# Designing a minibinder for an Acinetobacter SinR family protein

The target is a SinR family protein from Acinetobacter.

Target sequence: MAVYSISYDLYKEGQSYEALIKELKSFDSWCHLMKSYWLISTPKSADEIYEKLNKHLDKNDHVLVLQASKDFRGWLSLKGCDWIQEHI

Starting binder sequence: GVNNPDAYADPSEIALVIMKGDILLIPTHKKDKNGDDIFLVLRVDYARGERKEEYVKRDELFSYLRSIVSESMAEEAKRMLRERGYNVKDQ

Modelled complex:
């Protein structure tokens, strides 16, 4: 199991946004921390996660899947802090 | 454990994360009798799944932080609070 951060910048947010959100919530453990920033916990690789998300993206969209670590600093929701504590 | 939170759609208290999450500092909505901000400091023991809560008045916050973290980390927390508009004493 590893935690991945997922960031995206969508050119158009219409129906592909809804499909992307549904895909993100299909992972067993997830945290929607910011508008376009999620954390997920999964045994899948970054490549496998990317392929699941890319099905819902247009050619002008940007996405990054990057493995996260526990060394974090910030101003964020307490719910997000608790999720990170539980999964990283 | 925590459920799958949608912190964007349903935000909660915002915490300043210190010591890799071992210390969470939350500006509360509460004031003391003098109208000064009250802060919640959470000391988190991840290995035991425990947390300790301390409500600390604005004027005592920096002194309290120095008692639980390094001087440099206490100074950093003070700077981060001031950047967000909180009046934190130097002592």
């Amino acid at each position: 199991m590893a935690v991945y951060s997922i960031s995206y910048d969508l050119y158009k947010e219409g129906q592909s946004y809804e499909a992307l959100i549904k895909e993100l919530k299909s992972f067993d453990s997830w945290c929607h921390l910011m508008k376009s920033y999620w954390l997920i916990s999964t045994p899948k690789s970054a490549d496998e996660i990317y392929e699941k998300l890319n099905k819902h993206l247009d050619k002008n969209d940007h996405v990054l899947v990057l493995q996260a670590s526990k060394d974090f600093r910030g101003w964020l929701s307490l719910k997000g802090c608790d999720w990170i504590q539980e999964h990283i | 454990g925590v459920n799958n939170p949608d912190a964007y759609a349903d935000p909660s208290e915002i915490a300043l994360v210190i010591m890799k999450g071992d210390i969470l500092l939350i500006p509360t909505h509460k004031k003391d009798k003098n109208g000064d901000d009250i802060f919640l400091v959470l000391r988190v023991d991840y290995a035991r799944g425990e947390r300790k809560e301390e409500y600390v008045k604005r004027d005592e916050l920096f002194s309290y932080l120095r008692s639980i973290v390094s001087e440099s980390m206490a100074e950093e927390a003070k700077r981060m609070l001031r950047e967000r508009g909180y009046n934190v004493k130097d002592q």

All structures and effects on binding described here are computed predictions, not laboratory measurements.

## 1. V2Q+P5D+R84K

In the starting binder, the first incumbent, V2 grazes target E86 and R84 rests on target W75. Binder P5 nestles against target C31, K79 and W83 and pairs backbones with H32. How does V2Q+P5D+R84K compare?

Result: The variant ranks far worse, with no reliable binding position. Placing a charge in proline's largely nonpolar niche may be costly, though that substitution is not isolated.

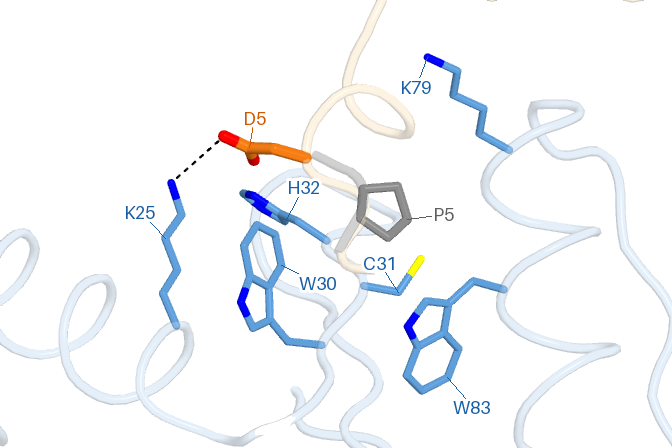
P5D near target C31, H32, K79 and W83, with the old side chain gray, the new one orange and target residues blue. Dashes in these pictures mark polar contacts in a single prediction; a bond that most other predictions lack is treated as absent in the text.

## 2. E76S+L81F

In the binder's second helix, E76 forms a salt bridge with target R73, and L81 touches target W75. What does E76S+L81F do?

Result: Predicted binding is improved, and this becomes the incumbent. S76 hydrogen-bonds to R73, while F81 keeps the W75 contact. An aromatic ring may suit tryptophan better, but either substitution could be responsible.

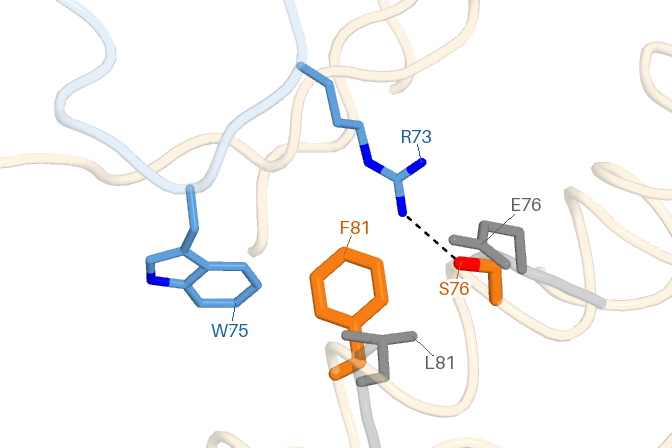
E76S+L81F with target R73 and W75.

## 3. L16K+M73Q+F81W

Binder L16, in the first strand, and F81 both lie against target W75, while helical M73 brushes target R73. Where does L16K+M73Q+F81W rank?

Result: It comes out far behind in the prediction, without a dependable pose. Charged lysine or bulkier tryptophan may disrupt the nonpolar cluster around W75.

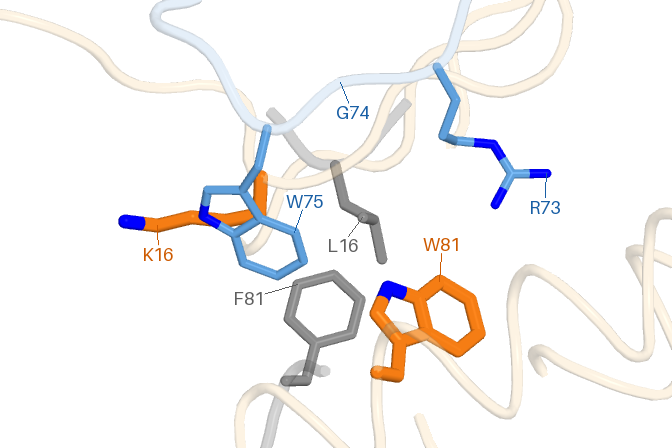
L16K+F81W with target R73, G74 and W75.

## 4. I14Q+M19G

Binder I14, in the first strand, contacts target W75 and L76; binder loop residue M19 has no consistent partner. How does I14Q+M19G fare?

Result: It ranks better and takes over as incumbent. Q14 retains only W75, and G19 stays unengaged. Binder P27 gains contact with W75 as binder Y86 loses it. Glycine might ease the loop's turn, but the contacts offer no clear explanation.

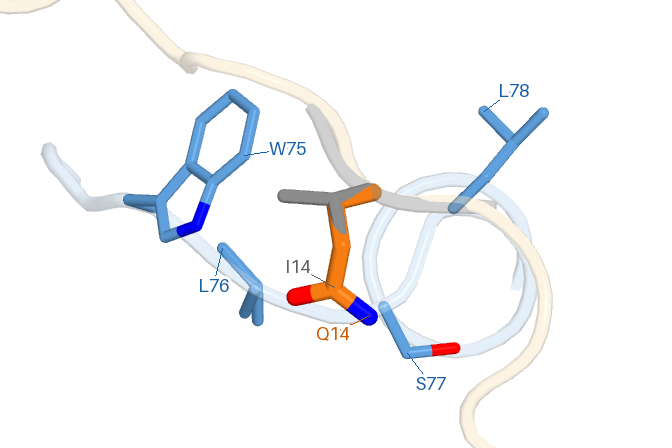
I14Q with target W75, L76, S77 and L78.

## 5. I18M+Y46K+R84K

Binder strand residue I18 meets target R73, loop residue Y46 meets target Q85, and R84 meets target W75. What follows from I18M+Y46K+R84K?

Result: Predicted binding is essentially unchanged, so the incumbent stays. M18 only skims target F72 and R73, and K84 keeps W75. K46 approaches the like charge of target K70, a penalty that new contacts from the binder's first strand may offset.

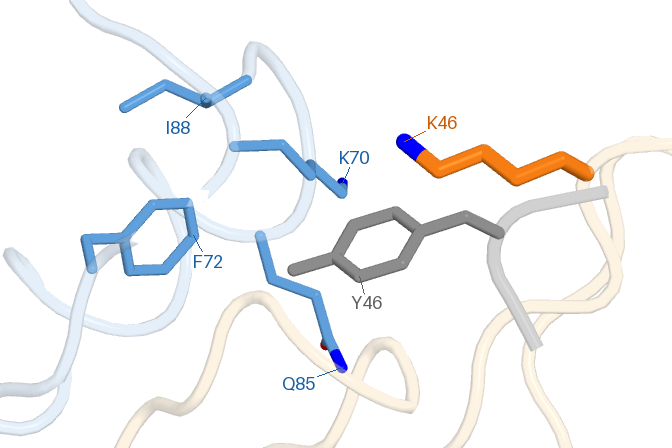
Y46K with target K70, F72, Q85 and I88.

## 6. A9H+S12N

In the binder's opening loop, A9 makes no lasting target contact and S12 grazes target K79. Does A9H+S12N shift the ranking?

Result: It ranks about level and is not adopted. H9 brushes target H32 and N12 brushes K79, perhaps too lightly to matter. Binder D6 loses its salt bridge to target K25, while binder A7 gains target L33.

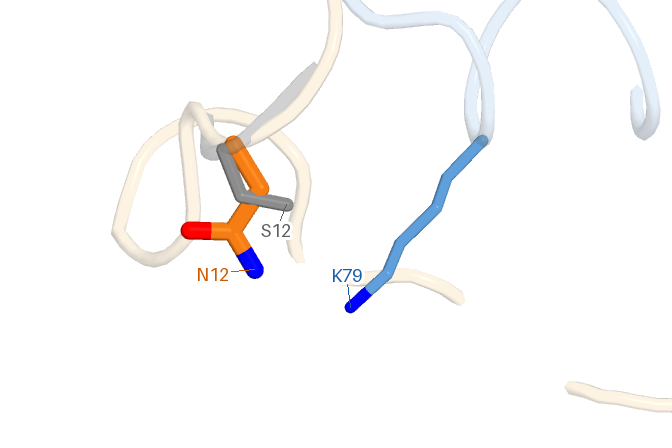
S12N with target K79.

## 7. N4Y+L24I

Binder loop residue N4 hydrogen-bonds to the backbone of target D28 and W30. L24, in the binder's second strand, leans on target C81 and Q85. What is predicted for N4Y+L24I?

Result: Predicted binding is sharply reduced. I24 keeps its partners, but Y4 merely grazes target H32, and binder P5 loses target C31, H32 and K79. Tyrosine probably cannot reproduce asparagine's compact hydrogen bonding, displacing the loop.

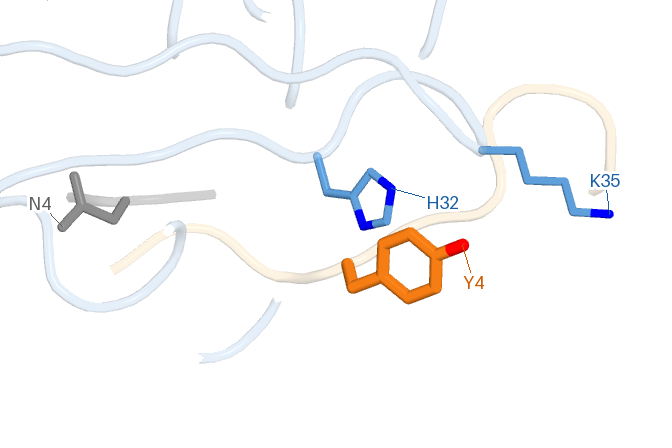
N4Y near target H32 and K35, with the old binder laid onto the new pose.

## 8. S12N+R84K

Binder S12 lightly touches target K79, and R84 lies along target W75. How does S12N+R84K compare?

Result: It ranks worse, although N12 hydrogen-bonds to target S77 and contacts K79, and K84 stays on W75. These contacts do not explain the decline.

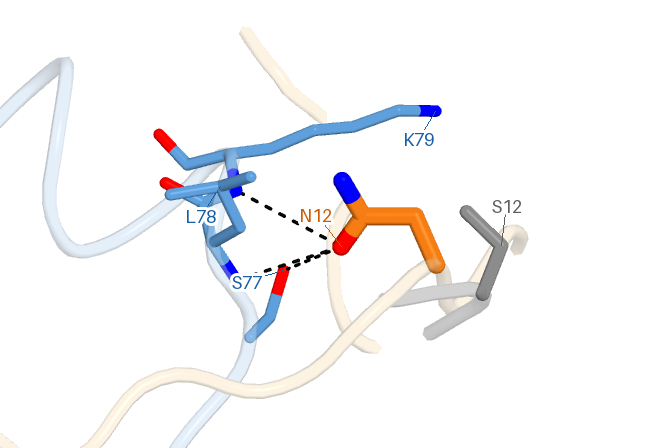
S12N with target S77, L78 and K79.

## 9. E13D+L42V+S76E

Binder loop residue E13 touches target L78 and bonds to its backbone. L42, in the binder's third strand, has no regular partner, and S76 hydrogen-bonds to target R73. Where does E13D+L42V+S76E land?

Result: It comes out ahead in the prediction and becomes the incumbent. D13 preserves the L78 contacts, V42 grazes target Q85, and E76 restores the R73 salt bridge. Binder S12 gains a hydrogen bond to target S77, and binder M73 settles against R73. Charge pairing plausibly helps, though its share is unknown.

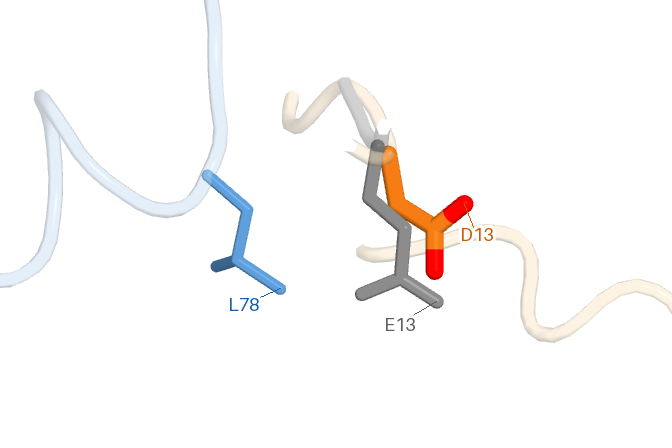
E13D with target L78.

## 10. S12N+I18M

Binder S12 now bonds to target S77 and touches K79, while binder I18 skims target R73. What happens with S12N+I18M?

Result: The variant ranks far worse. M18 engages R73 more fully, but N12 has no stable contact, and binder P5, P27 and M73 each lose a partner. Small serine may fit this incumbent's loop better than asparagine.

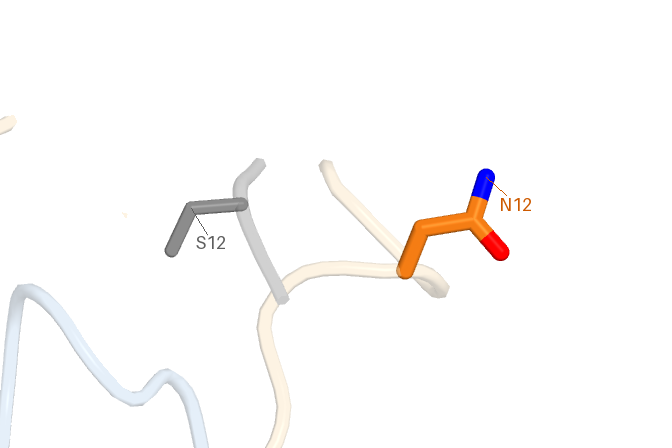
S12N, with the old binder laid onto the new pose and no target residue close enough to draw.

## 11. I18M+R84K

Binder I18 sits at the fringe of target R73, and R84 rests against target W75. How does I18M+R84K fare?

Result: It is predicted to impair binding. Both contacts persist, but binder M73 leaves R73. Lysine lacks arginine's flat guanidinium group, which may suit tryptophan. However, variant 5 carries both substitutions and ranks level, so context seems to matter.

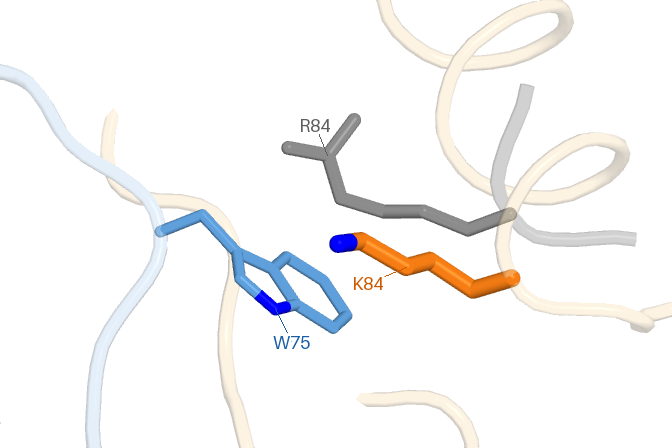
R84K with target W75.

## 12. K20P+D22P

Binder loop residue K20 contacts target D71, and D22, in the second strand, brushes target Q85. What does K20P+D22P do?

Result: Predicted binding is greatly reduced. P22 reaches target F72 and Q85, but P20 disengages, and binder G21 loses its backbone hydrogen bonds to F72 and Q85. Rigid prolines on either side of this glycine probably distort the turn.

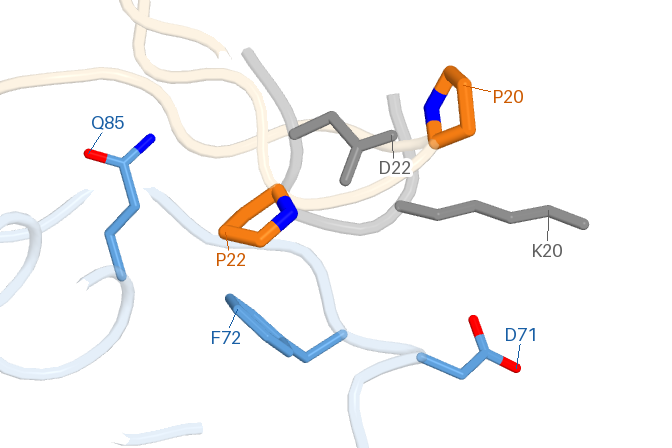
K20P+D22P with target D71, F72 and Q85.

## 13. I18M+K20P

Binder I18 grazes target R73, and K20 lies beside target D71. Where does I18M+K20P rank?

Result: It falls far behind in the prediction. M18 and P20 contact those same partners, yet binder G21 loses its backbone bond to target F72, again suggesting a strained turn.

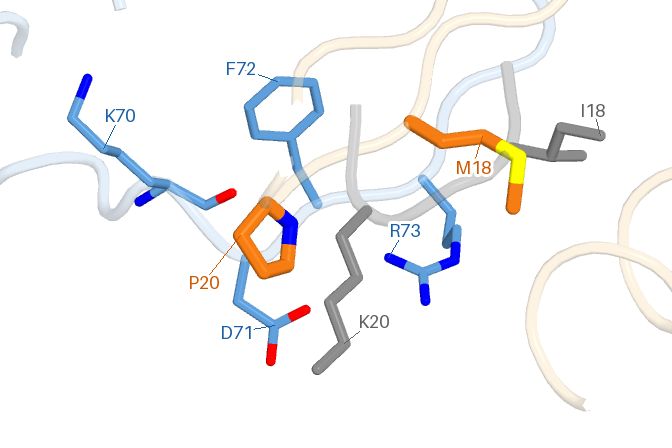
I18M+K20P with target K70, D71, F72 and R73.

## 14. N4S+K20P

Binder N4 bonds to the target backbone at D28 and W30, and binder K20 touches target D71. How does N4S+K20P compare?

Result: It ranks far worse. S4 holds W30 but not D28, P20 still meets D71, and binder S12 loses target S77. Serine may be too short, and proline removes a positive charge beside an aspartate; either could contribute.

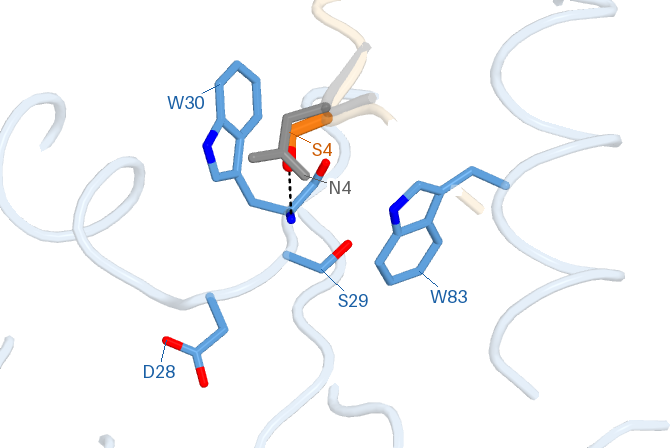
N4S with target D28, S29, W30 and W83.

## 15. V17K+L24Y

Binder strand residue V17 sits against target F72 and C81 and pairs backbones with G74. Binder L24 touches target C81 and Q85. What is expected of V17K+L24Y?

Result: It is predicted to impair binding severely, and no trustworthy complex emerges. The nonpolar patch around C81 may reject the charge, the added bulk or both.

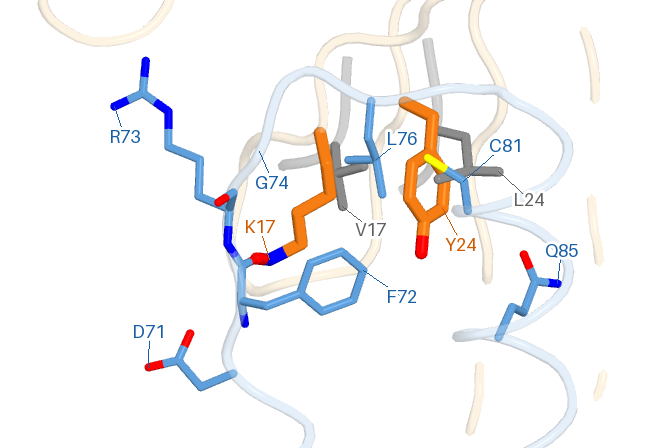
V17K+L24Y with target F72, G74, C81 and Q85.

## 16. P5V+L24T

Binder P5 fits against target C31, K79 and W83, and binder L24 against target C81 and Q85. How does P5V+L24T fare?

Result: It comes out behind in the prediction. V5 keeps proline's partners and adds a backbone bond to target W30, but binder N4 loses target D28. T24 trades leucine's packing for a hydrogen bond to Q85, which may not repay the lost nonpolar contact.

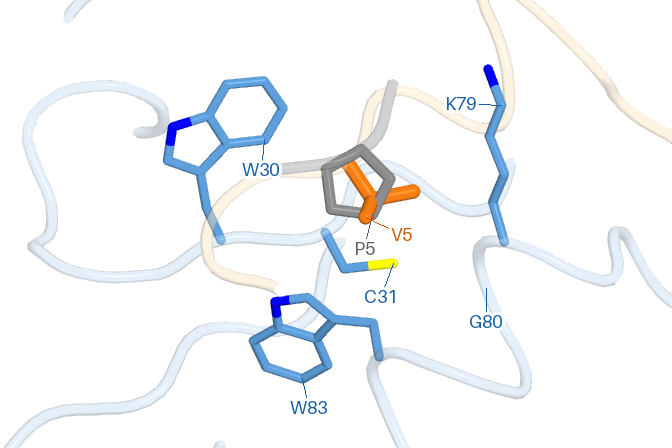
P5V with target W30, C31, K79 and W83.

## 17. P5A+S12N+K20P

In the binder's loops, P5 meets target C31, K79 and W83, S12 bonds to target S77, and K20 touches target D71. What follows from P5A+S12N+K20P?

Result: Predicted binding is much reduced. A5 and P20 retain those partners, but N12 disengages, binder N4 loses target D28, and binder D6 loses its salt bridge to target K25. The opening loop appears to shift, though no single cause is isolated.

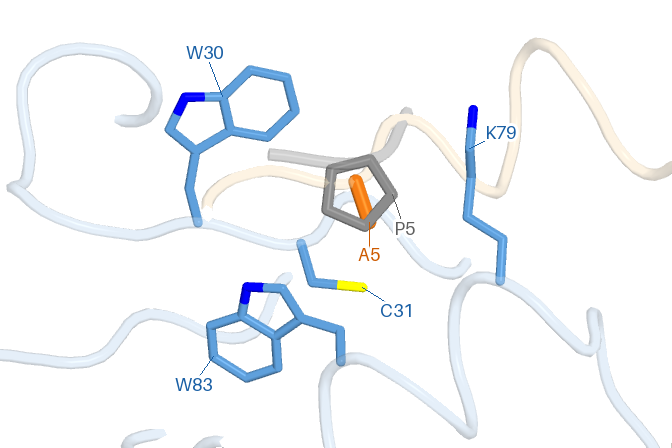
P5A with target W30, C31, K79 and W83.

## 18. Y46H+R84V

Binder Y46 spans target K70 and Q85, while R84 lies on target W75. Where does Y46H+R84V land?

Result: It ranks far worse. H46 keeps only K70, V84 still touches W75, and binder S12 and A15 lose target S77 and L78, respectively. The smaller side chains may cover the target less fully.

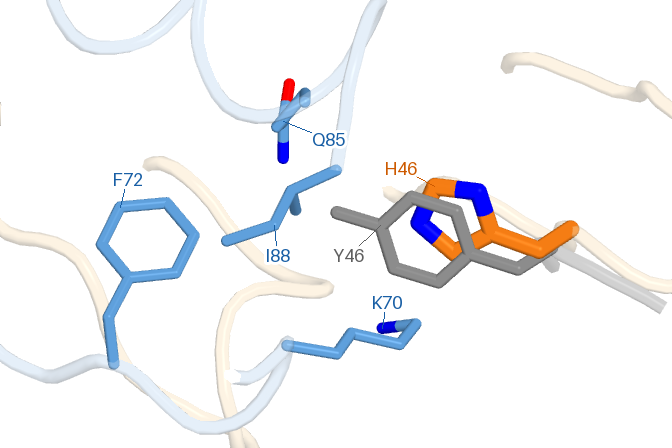
Y46H with target K70, F72, Q85 and I88.

## 19. L24Y+R84F

Binder L24 contacts target C81 and Q85, and R84 contacts target W75. What does L24Y+R84F do?

Result: It comes out far behind in the prediction. Both rings keep those partners, but binder D13 and A15 stop packing against target L78, and binder S12 loses target S77. The rings' bulk may push this neighboring segment out of place.

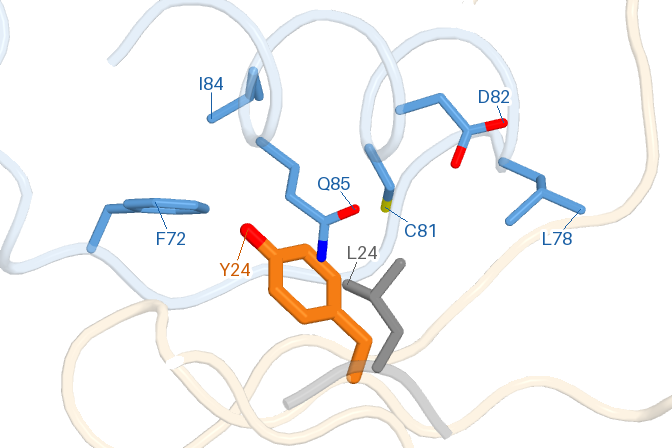
L24Y with target F72, L78, C81 and Q85.

## What the predictions favor

Variant 9 is the overall best, with a confidently modelled interface, and ranks far better than the start. It carries E13D+I14Q+M19G+L42V+L81F, with position 76 returned to glutamate.

Final binder sequence: GVNNPDAYADPSDQALVIGKGDILLIPTHKKDKNGDDIFLVVRVDYARGERKEEYVKRDELFSYLRSIVSESMAEEAKRMFRERGYNVKDQ

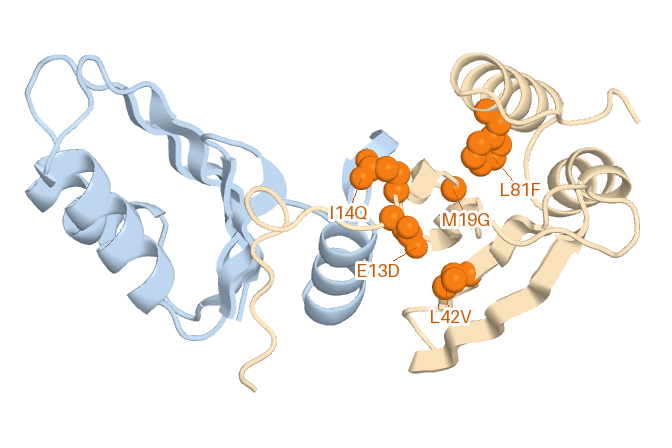
The final complex, with the target pale blue, the binder pale orange and side chains that differ from the start as orange spheres.

Because substitutions always come in groups, preferences at single positions are inferences. The predictions favor a binder whose backbone pairs with target H32, F72, G74, L76 and L78. Its opening loop is best served by compact hydrogen-bonding side chains at N4 and S12, proline at position 5, and acidic D6 facing target K25.

Around target C81, the predictions favor modestly sized nonpolar binder residues, V17 and L24, with aromatic Y46 reaching target K70 and Q85. Target W75 is best surrounded by the binder's nonpolar L16, P27 and F81, flanked by Q14 and R84. Complementary charges pair binder E76 with target R73 and binder R51 with target D82.

The predictions disfavor variants with charges at binder positions 5, 16 or 17, tyrosine at 4 or 24, or proline beside G21. Even conservative substitutions such as S12N, I18M and R84K never appear in a variant that comes out ahead.